# A minibinder against a cyclophilin-type domain

The starting design is a 68-residue minibinder that rests its first helix against aromatic side chains of its target, while neighbouring strands and loops meet polar and charged groups. The target is the cyclophilin-type domain of peptidyl-prolyl cis-trans isomerase-like 4 from Neurospora crassa. All structures and changes in binding here are computed, not measured.

Target sequence: MSVLLETSAGDIVIDLLVDYAPKMCENFLKLCKVKYYNFSPIHSIQKSFSFQTGDPLGPLSSESDGGQSIWGLLSGDPSEKTFPALFHPKLKHLERGTVSMATVPHPSDPDTRLAGSQFIVTLGDNTDYLDGKAAIFGKVVEGFDVLEKINDAIVDERGHPLVDIRIKHTVI

Starting binder: MEERVIHLLAPADFTREQLVRHIKHRAKANGIDLTDEEINRLLDDPDSASMKEDPTPGIIHIRIIVRR

Folding the sequences together gives this model.
């Protein structure tokens, strides 16, 4: 199962690891299908490390809620805005183009991390110190030239690109 | 004396070991080779390292000053 990210920097094809991360892949696919990611900024780029996206309004918008899962979006229930991420023991951040859900710790359970809609794509190899903090659900299989363009973007002190870069559309 | 400033973002709950590896990786991407010992020294010195919340939930912004 693959998803095409059409970005303003070019097209990226992500292969989803459905057998390893079924719930995160379901969330991602359904968010793509309802066009939730359309026009989301790539709001953070850290050279040779990763870029982060998936907050539709961007973290600088006063109206941003940080993004939410498909279940929160469809139900309108704040308790469903996030869901427990799965950290499969066989998946490691080794090669660039690893696609992972951004997570935050559960407020009362230290063994649980919560995902919503935000995700990262690694721009360098050997980023395995992310293991257990970002939950792998996919890998880039096409568009590595686009990853290099994003990697080379000029950014401010907080990783925001000076020339706007966005997800234009997602295609299943 | 030359000062180089490294800005990075990290999950707020990175362990010290994860943070040291992240800083080392980011410094190298900026042409600065640092040892683990040097990074730990910088982190322990409030004049060399500072942290503050980022608008993205669960993320901190880290500013490291390296003097050469």
């Amino acid at each position: 199962m693959s998803v095409l990210l059409e970005t303003s920097a070019g097209d990226i094809v992500i292969d989803l690891l459905v057998d390893y991360a079924p719930k995160m892949c379901e969330n991602f696919l359904k968010l793509c299908k309802v066009k939730y990611y359309n026009f989301s900024p790539i709001h953070s780029i850290q050279k040779s490390f990763s870029f982060q996206t998936g907050d539709p309004l961007g973290p600088l918008s006063s109206e941003s809620d940080g993004g939410q899962s498909i279940w929160g979006l469809l139900s309108g229930d704040p308790s469903e805005k996030t869901f427990p991420a799965l950290f499969h023991p066989k998946l490691k951040h080794l090669e660039r183009g690893t696609v992972s859900m951004a997570t935050v710790p559960h407020p009362s359970d230290p063994d649980t991390r919560l995902a919503g809609s935000q995700f990262i794509v690694t721009l360098g190899d050997n980023t395995d110190y992310l293991d257990g903090k970002a939950a792998i659900f996919g890998k880039v299989v096409e568009g590595f030239d686009v990853l290099e363009k994003i990697n080379d973007a000029i950014v401010d002190e907080r990783g925001h690109p000076l020339v706007d870069i966005r997800i234009k559309h997602t295609v299943i | 004396m030359e000062e180089r400033v490294i800005h990075l973002l990290a999950p707020a709950d990175f362990t010290r070991e994860q943070l040291v590896r992240h800083i080392k990786h980011r410094a190298k991407a900026n042409g600065i080779d640092l040892t683990d010992e040097e990074i730990n020294r910088l982190l322990d010195d409030p004049d060399s390292a500072s942290m503050k919340e980022d608008p993205t939930p669960g993320i901190i912004h880290i500013r490291i000053i390296v003097r050469r």

Each variant is made from the baseline, the best design up to that point.

## Around the target's Tyr129 and Lys133

The first variant changes the binder's glutamine 18 to valine. This helix residue lies against target Tyr129 and hydrogen-bonds to its backbone. With valine in place, predicted binding falls sharply. No reliable pose emerges; a short, branched side chain may lack both polar reach and a liking for helices.

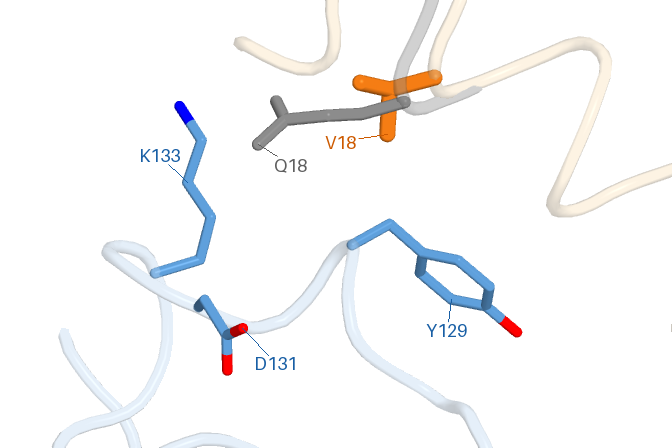
Glutamine 18 (gray) to valine (orange), with target Tyr129, Asp131 and Lys133 in blue. Dashes in these pictures mark polar contacts in a single prediction; only those that persist from model to model count as bonds in the text.

Binder Asp13, in a loop, forms salt bridges with target Arg113 and Lys133. Against the baseline, the variant changing aspartate 13 to tryptophan loses heavily on predicted affinity. Its placement is uncertain, but a bulky neutral ring probably suits this basic patch poorly.

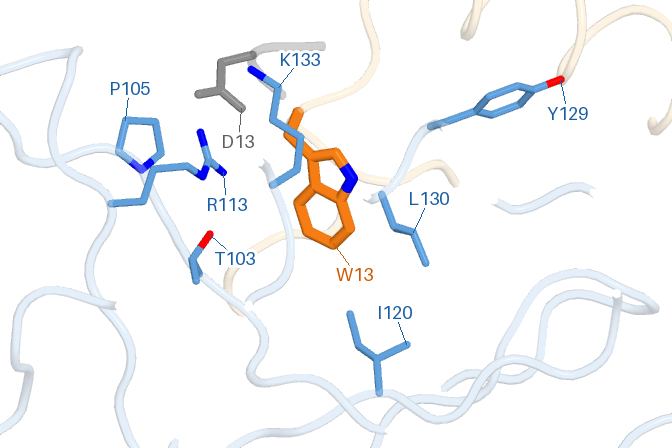
Aspartate 13 to tryptophan, with target Pro105, Arg113 and Lys133.

## The first strand and the loop near target Pro59

Binder Leu9 touches target Gln46 and makes a backbone hydrogen bond to it. Changing leucine 9 to isoleucine yields a binder expected to grip far less firmly. Both contacts survive, yet binder Asp54, Pro55 and His61 lose interactions with target Arg158, Pro59 and Glu157, respectively. Branching nearer the backbone may shift how the binder sits.

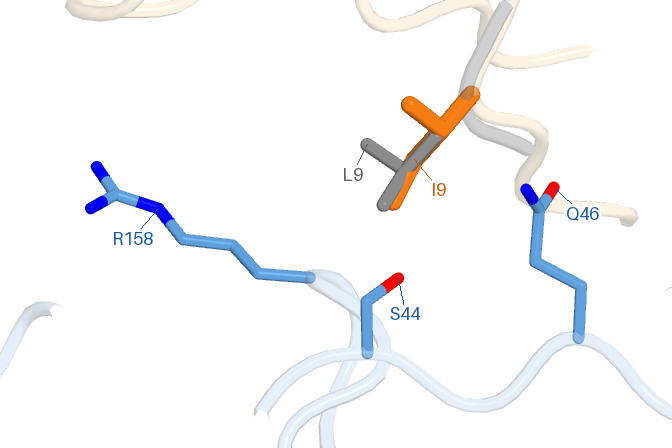
Leucine 9 to isoleucine, with target Ser44, Gln46 and Arg158.

Binder Thr56 only grazes target His43, Gln52, Pro59 and Gln118. Once threonine 56 is changed to glycine, the modelled binder holds more loosely. Glycine makes no lasting contact, and binder Pro55 leaves target Pro59, although binder Pro57 reaches target Val104. Added loop flexibility is a plausible cost.

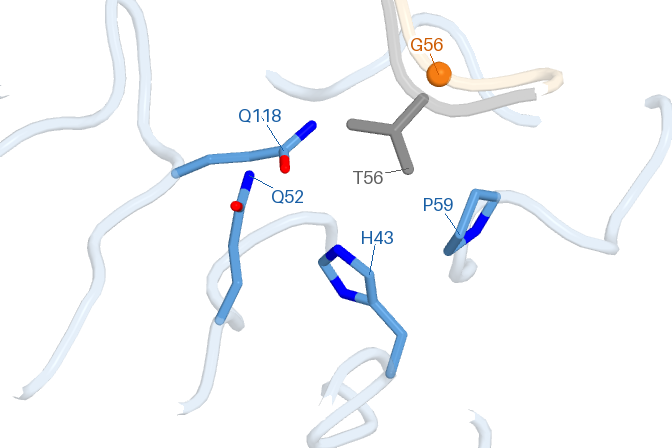
Threonine 56 to glycine, with target His43, Gln52, Pro59 and Gln118.

## The helix face and its flanking loops

Binder His22 lies against target Phe49 and Tyr129, hydrogen-bonding to the latter. For histidine 22 to glutamate, the computed change in binding is an increase, and this variant becomes the baseline. Glu22 keeps only the packing against Tyr129, while binder Arg26 gains a hydrogen bond to target Gln46 and contact with Phe49. The benefit may come from this resettling. Binder Gln18 loses its hydrogen bond to Tyr129, so that bond alone is unlikely to explain the valine result.

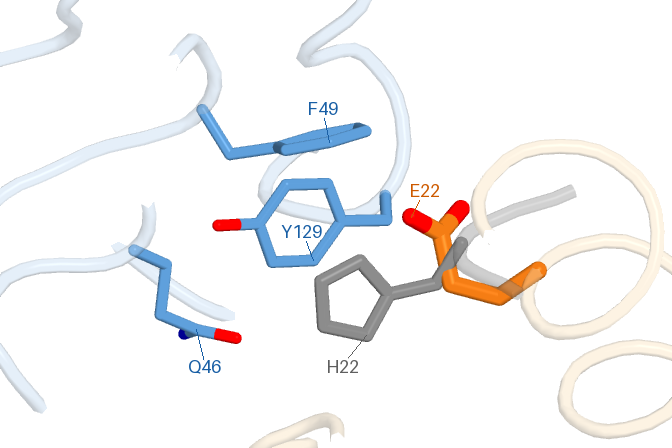
Histidine 22 to glutamate, with target Gln46, Phe49 and Tyr129.

One helical turn along, binder His25 now merely brushes target Asn126. Changing histidine 25 to tyrosine is expected to give much weaker binding than the baseline. There is no dependable pose, and the larger ring may simply lack room.

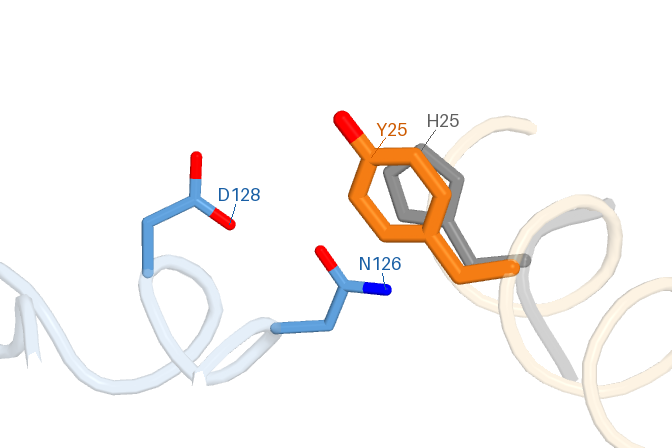
Histidine 25 to tyrosine, with target Asn126 and Asp128.

The next replacement is aspartate 54 to tyrosine, at a binder loop position salt-bridged to target Arg158. With tyrosine in place, predicted binding drops steeply. The complex cannot be modelled with confidence, but losing the charge pair is a possible cause.

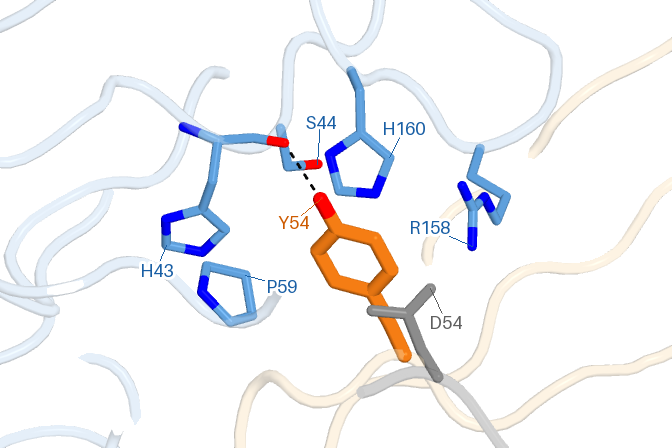
Aspartate 54 to tyrosine, with target His43, Pro59 and Arg158.

One variant combines aspartate 13 to glutamine, arginine 26 to alanine and proline 55 to phenylalanine. In the baseline, Asp13 meets target Pro105, Arg113 and Lys133, Arg26 meets target Gln46 and Phe49, and Pro55 meets target Pro59 and Leu60. The variant loses by a wide margin on predicted affinity and has no reliable pose. Lost salt bridges and altered packing may both contribute, but no single replacement can be blamed.

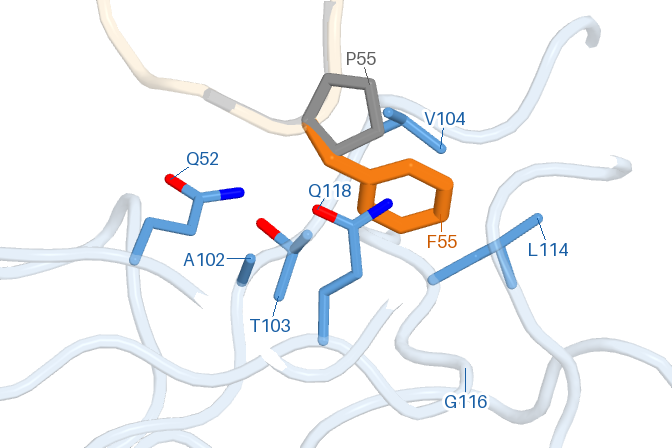
Proline 55 to phenylalanine, with the old binder laid onto the new pose, beside target Gln52, Val104 and Gln118.

Binder Arg26, hydrogen-bonded to target Gln46 and resting on Phe49, is next replaced alone. Arginine 26 to phenylalanine yields a binder predicted to grip much less firmly. Its position is unresolved; a rigid ring may fit here less readily than a flexible chain.

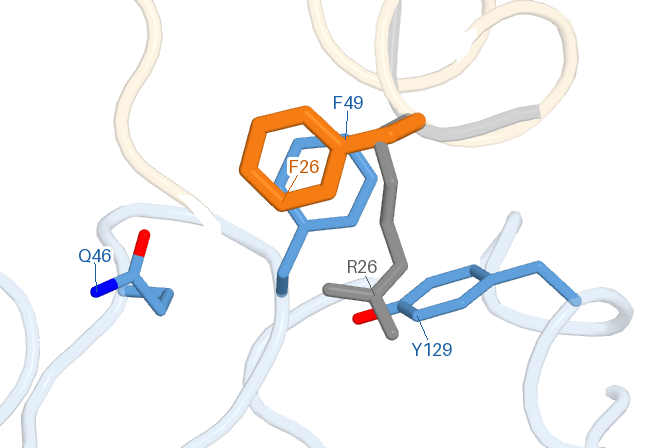
Arginine 26 to phenylalanine, with the old binder laid onto the new pose, beside target Gln46, Phe49 and Tyr129.

Histidine 25 to asparagine revisits the binder's glancing contact with target Asn126. With this replacement, the modelled binder holds slightly more tightly, and Asn25 joins Glu22 in the baseline. It only skims target Phe49 and Asn126, so contacts do not explain the gain, though a preference for small polar groups would also fit the tyrosine result.

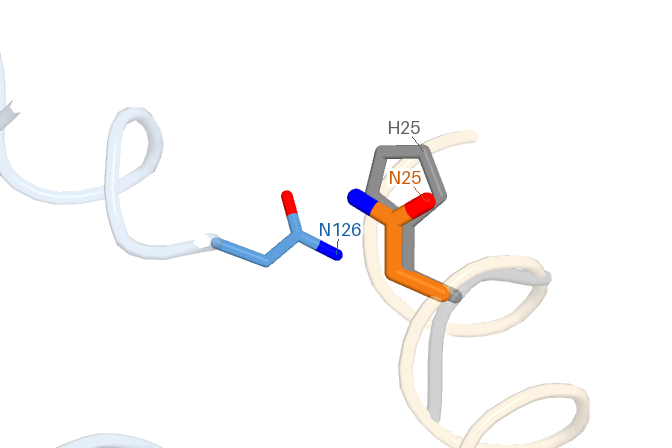
Histidine 25 to asparagine, with target Asn126.

Three helix replacements come together: glutamine 18 to glutamate, glutamate 22 back to histidine, and arginine 26 to methionine. Beforehand, Gln18 grazes target Lys133, Glu22 rests on target Tyr129, and Arg26 engages target Gln46 and Phe49. The computed change in binding is a slight increase, and all three are carried forward. Glu18 forms a salt bridge with Lys133 as binder Asp13 loses its own, His22 recovers its original contacts, and Met26 lies against Gln46 and Phe49. Their contributions cannot be separated, and the better residue at position 22 may depend on its neighbours.

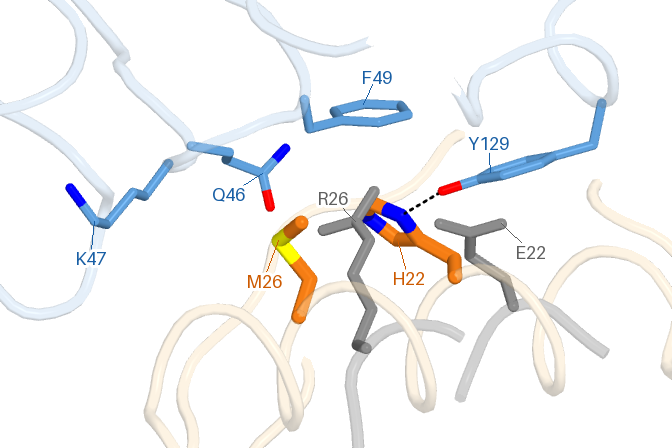
Arginine 26 to methionine and glutamate 22 to histidine, with target Gln46, Lys47, Phe49 and Tyr129.

## The strands beside target Glu157 and Arg158

Binder Lys52 has no persistent partner, though in the starting design it lies near the like-charged target Arg158. Changing lysine 52 to serine is expected to give stronger binding, and the variant becomes the baseline. Ser52 hydrogen-bonds to Arg158, which also gains packing with binder Leu9, a backbone hydrogen bond with binder Glu53 and a renewed salt bridge with binder Asp54. Removing a positive charge probably lets the arginine settle in.

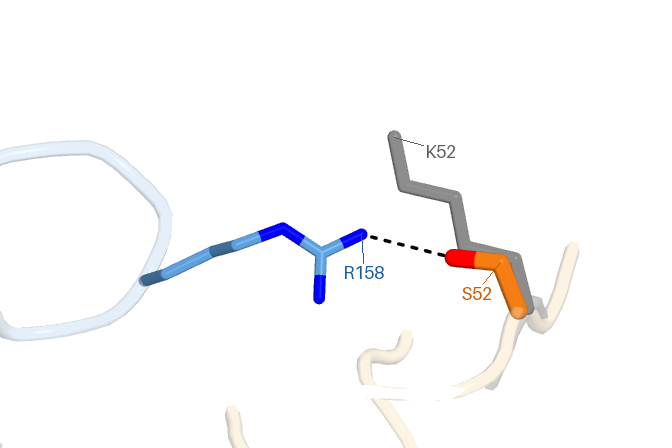
Lysine 52 to serine, with target Arg158.

Histidine 61 to tyrosine alters a binder residue that hydrogen-bonds to the backbone of target Glu157 and leans on Arg158. With tyrosine in place, predicted binding stays about level, and His61 is retained. The new ring lies against both target residues without the hydrogen bond, perhaps an even trade.

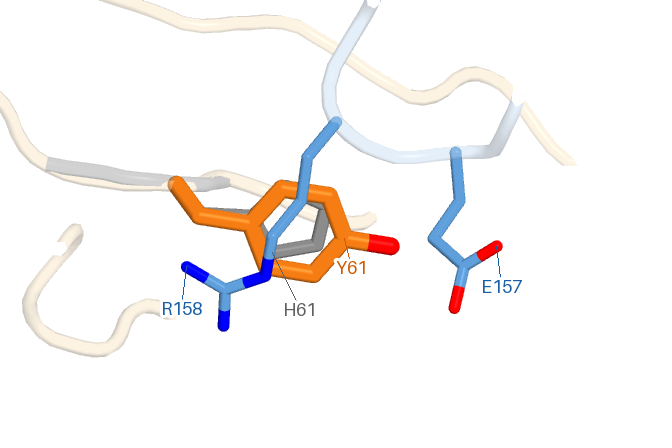
Histidine 61 to tyrosine, with target Glu157 and Arg158.

## The margins near target Asp128 and Val104

Another variant combines leucine 8 to tyrosine, arginine 21 to isoleucine and proline 57 to valine. Leu8 brushes target Gln46, Pro57 brushes target Val104 and Gln118, and Arg21 engages target Asn126, Asp128 and Tyr129. Against the baseline, it loses heavily on predicted affinity. Tyr8 and Val57 remain peripheral. Ile21 still touches Tyr129 but lacks the hydrogen bond to Asn126 and salt bridge to Asp128, and binder Asn25 loses the hydrogen bonds it has by now formed to Asn126 and Tyr129. These polar losses are a plausible cause, though position 21 is not tested alone.

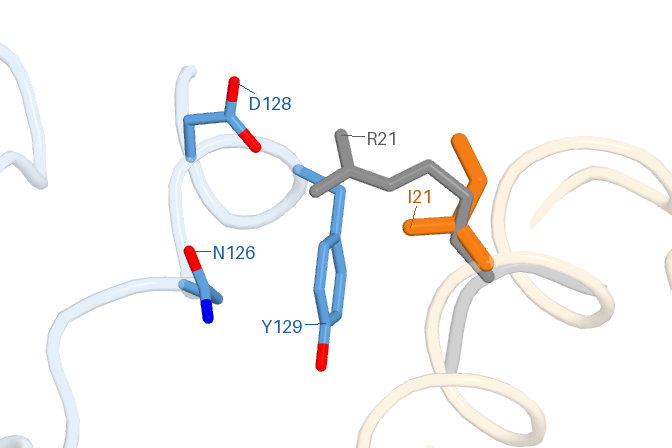
Arginine 21 to isoleucine, with target Asn126, Asp128 and Tyr129.

Binder Pro57, in light contact with target Val104 and Gln118, is also replaced singly. Once proline 57 is changed to asparagine, the modelled binder holds more loosely. Asn57 still grazes Val104, but binder Leu9, Glu53 and Asp54 lose interactions with target Arg158. Proline's rigidity may help keep that region in shape.

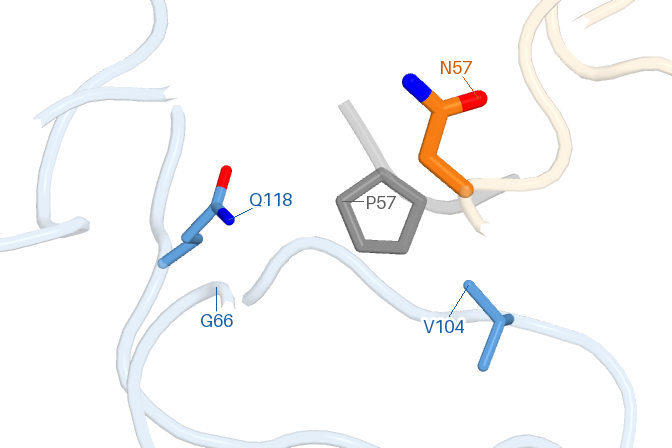
Proline 57 to asparagine, with target Gly66, Val104 and Gln118.

## The whole interface

The best design carries glutamine 18 to glutamate, histidine 25 to asparagine, arginine 26 to methionine and lysine 52 to serine. It is predicted to bind far better than the start, with a confidently modelled interface.

Final binder: MEERVIHLLAPADFTREELVRHIKNMAKANGIDLTDEEINRLLDDPDSASMSEDPTPGIIHIRIIVRR

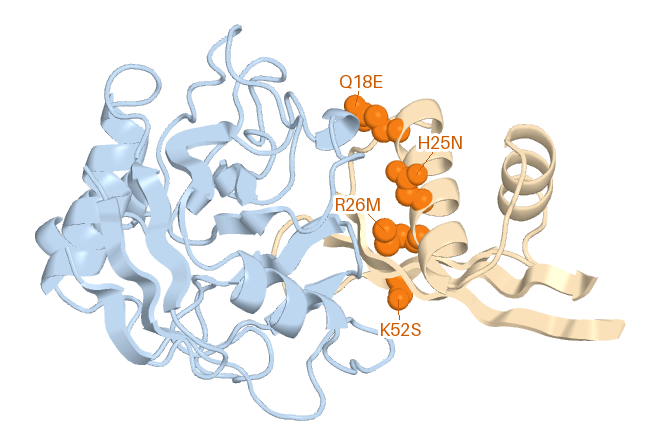
The final complex, with the target pale blue, the binder pale orange and side chains that differ from the start as orange spheres.

The predictions favor a binder helix that covers target Phe49 and Tyr129, here with His22 and a flexible Met26, assisted by loop residue Phe14. Around this patch they favor complementary polar groups: acidic residues at binder positions 13 and 18 for target Arg113 and Lys133, arginine at 21 for target Asp128, and a compact amide at 25 for target Asn126. Binder Leu9 meets target Gln46, while target Arg158 is best served by a small neutral hydrogen-bonding residue at 52, aspartate at 54, and histidine or tyrosine at 61.

They disfavor the large aromatic replacements tried at binder positions 13, 25, 26 and 54, isoleucine at 9, valine at 18, and a positive charge beside target Arg158. They also favor keeping binder Thr56 and Pro57, which scarcely touch the target but may position the residues that do.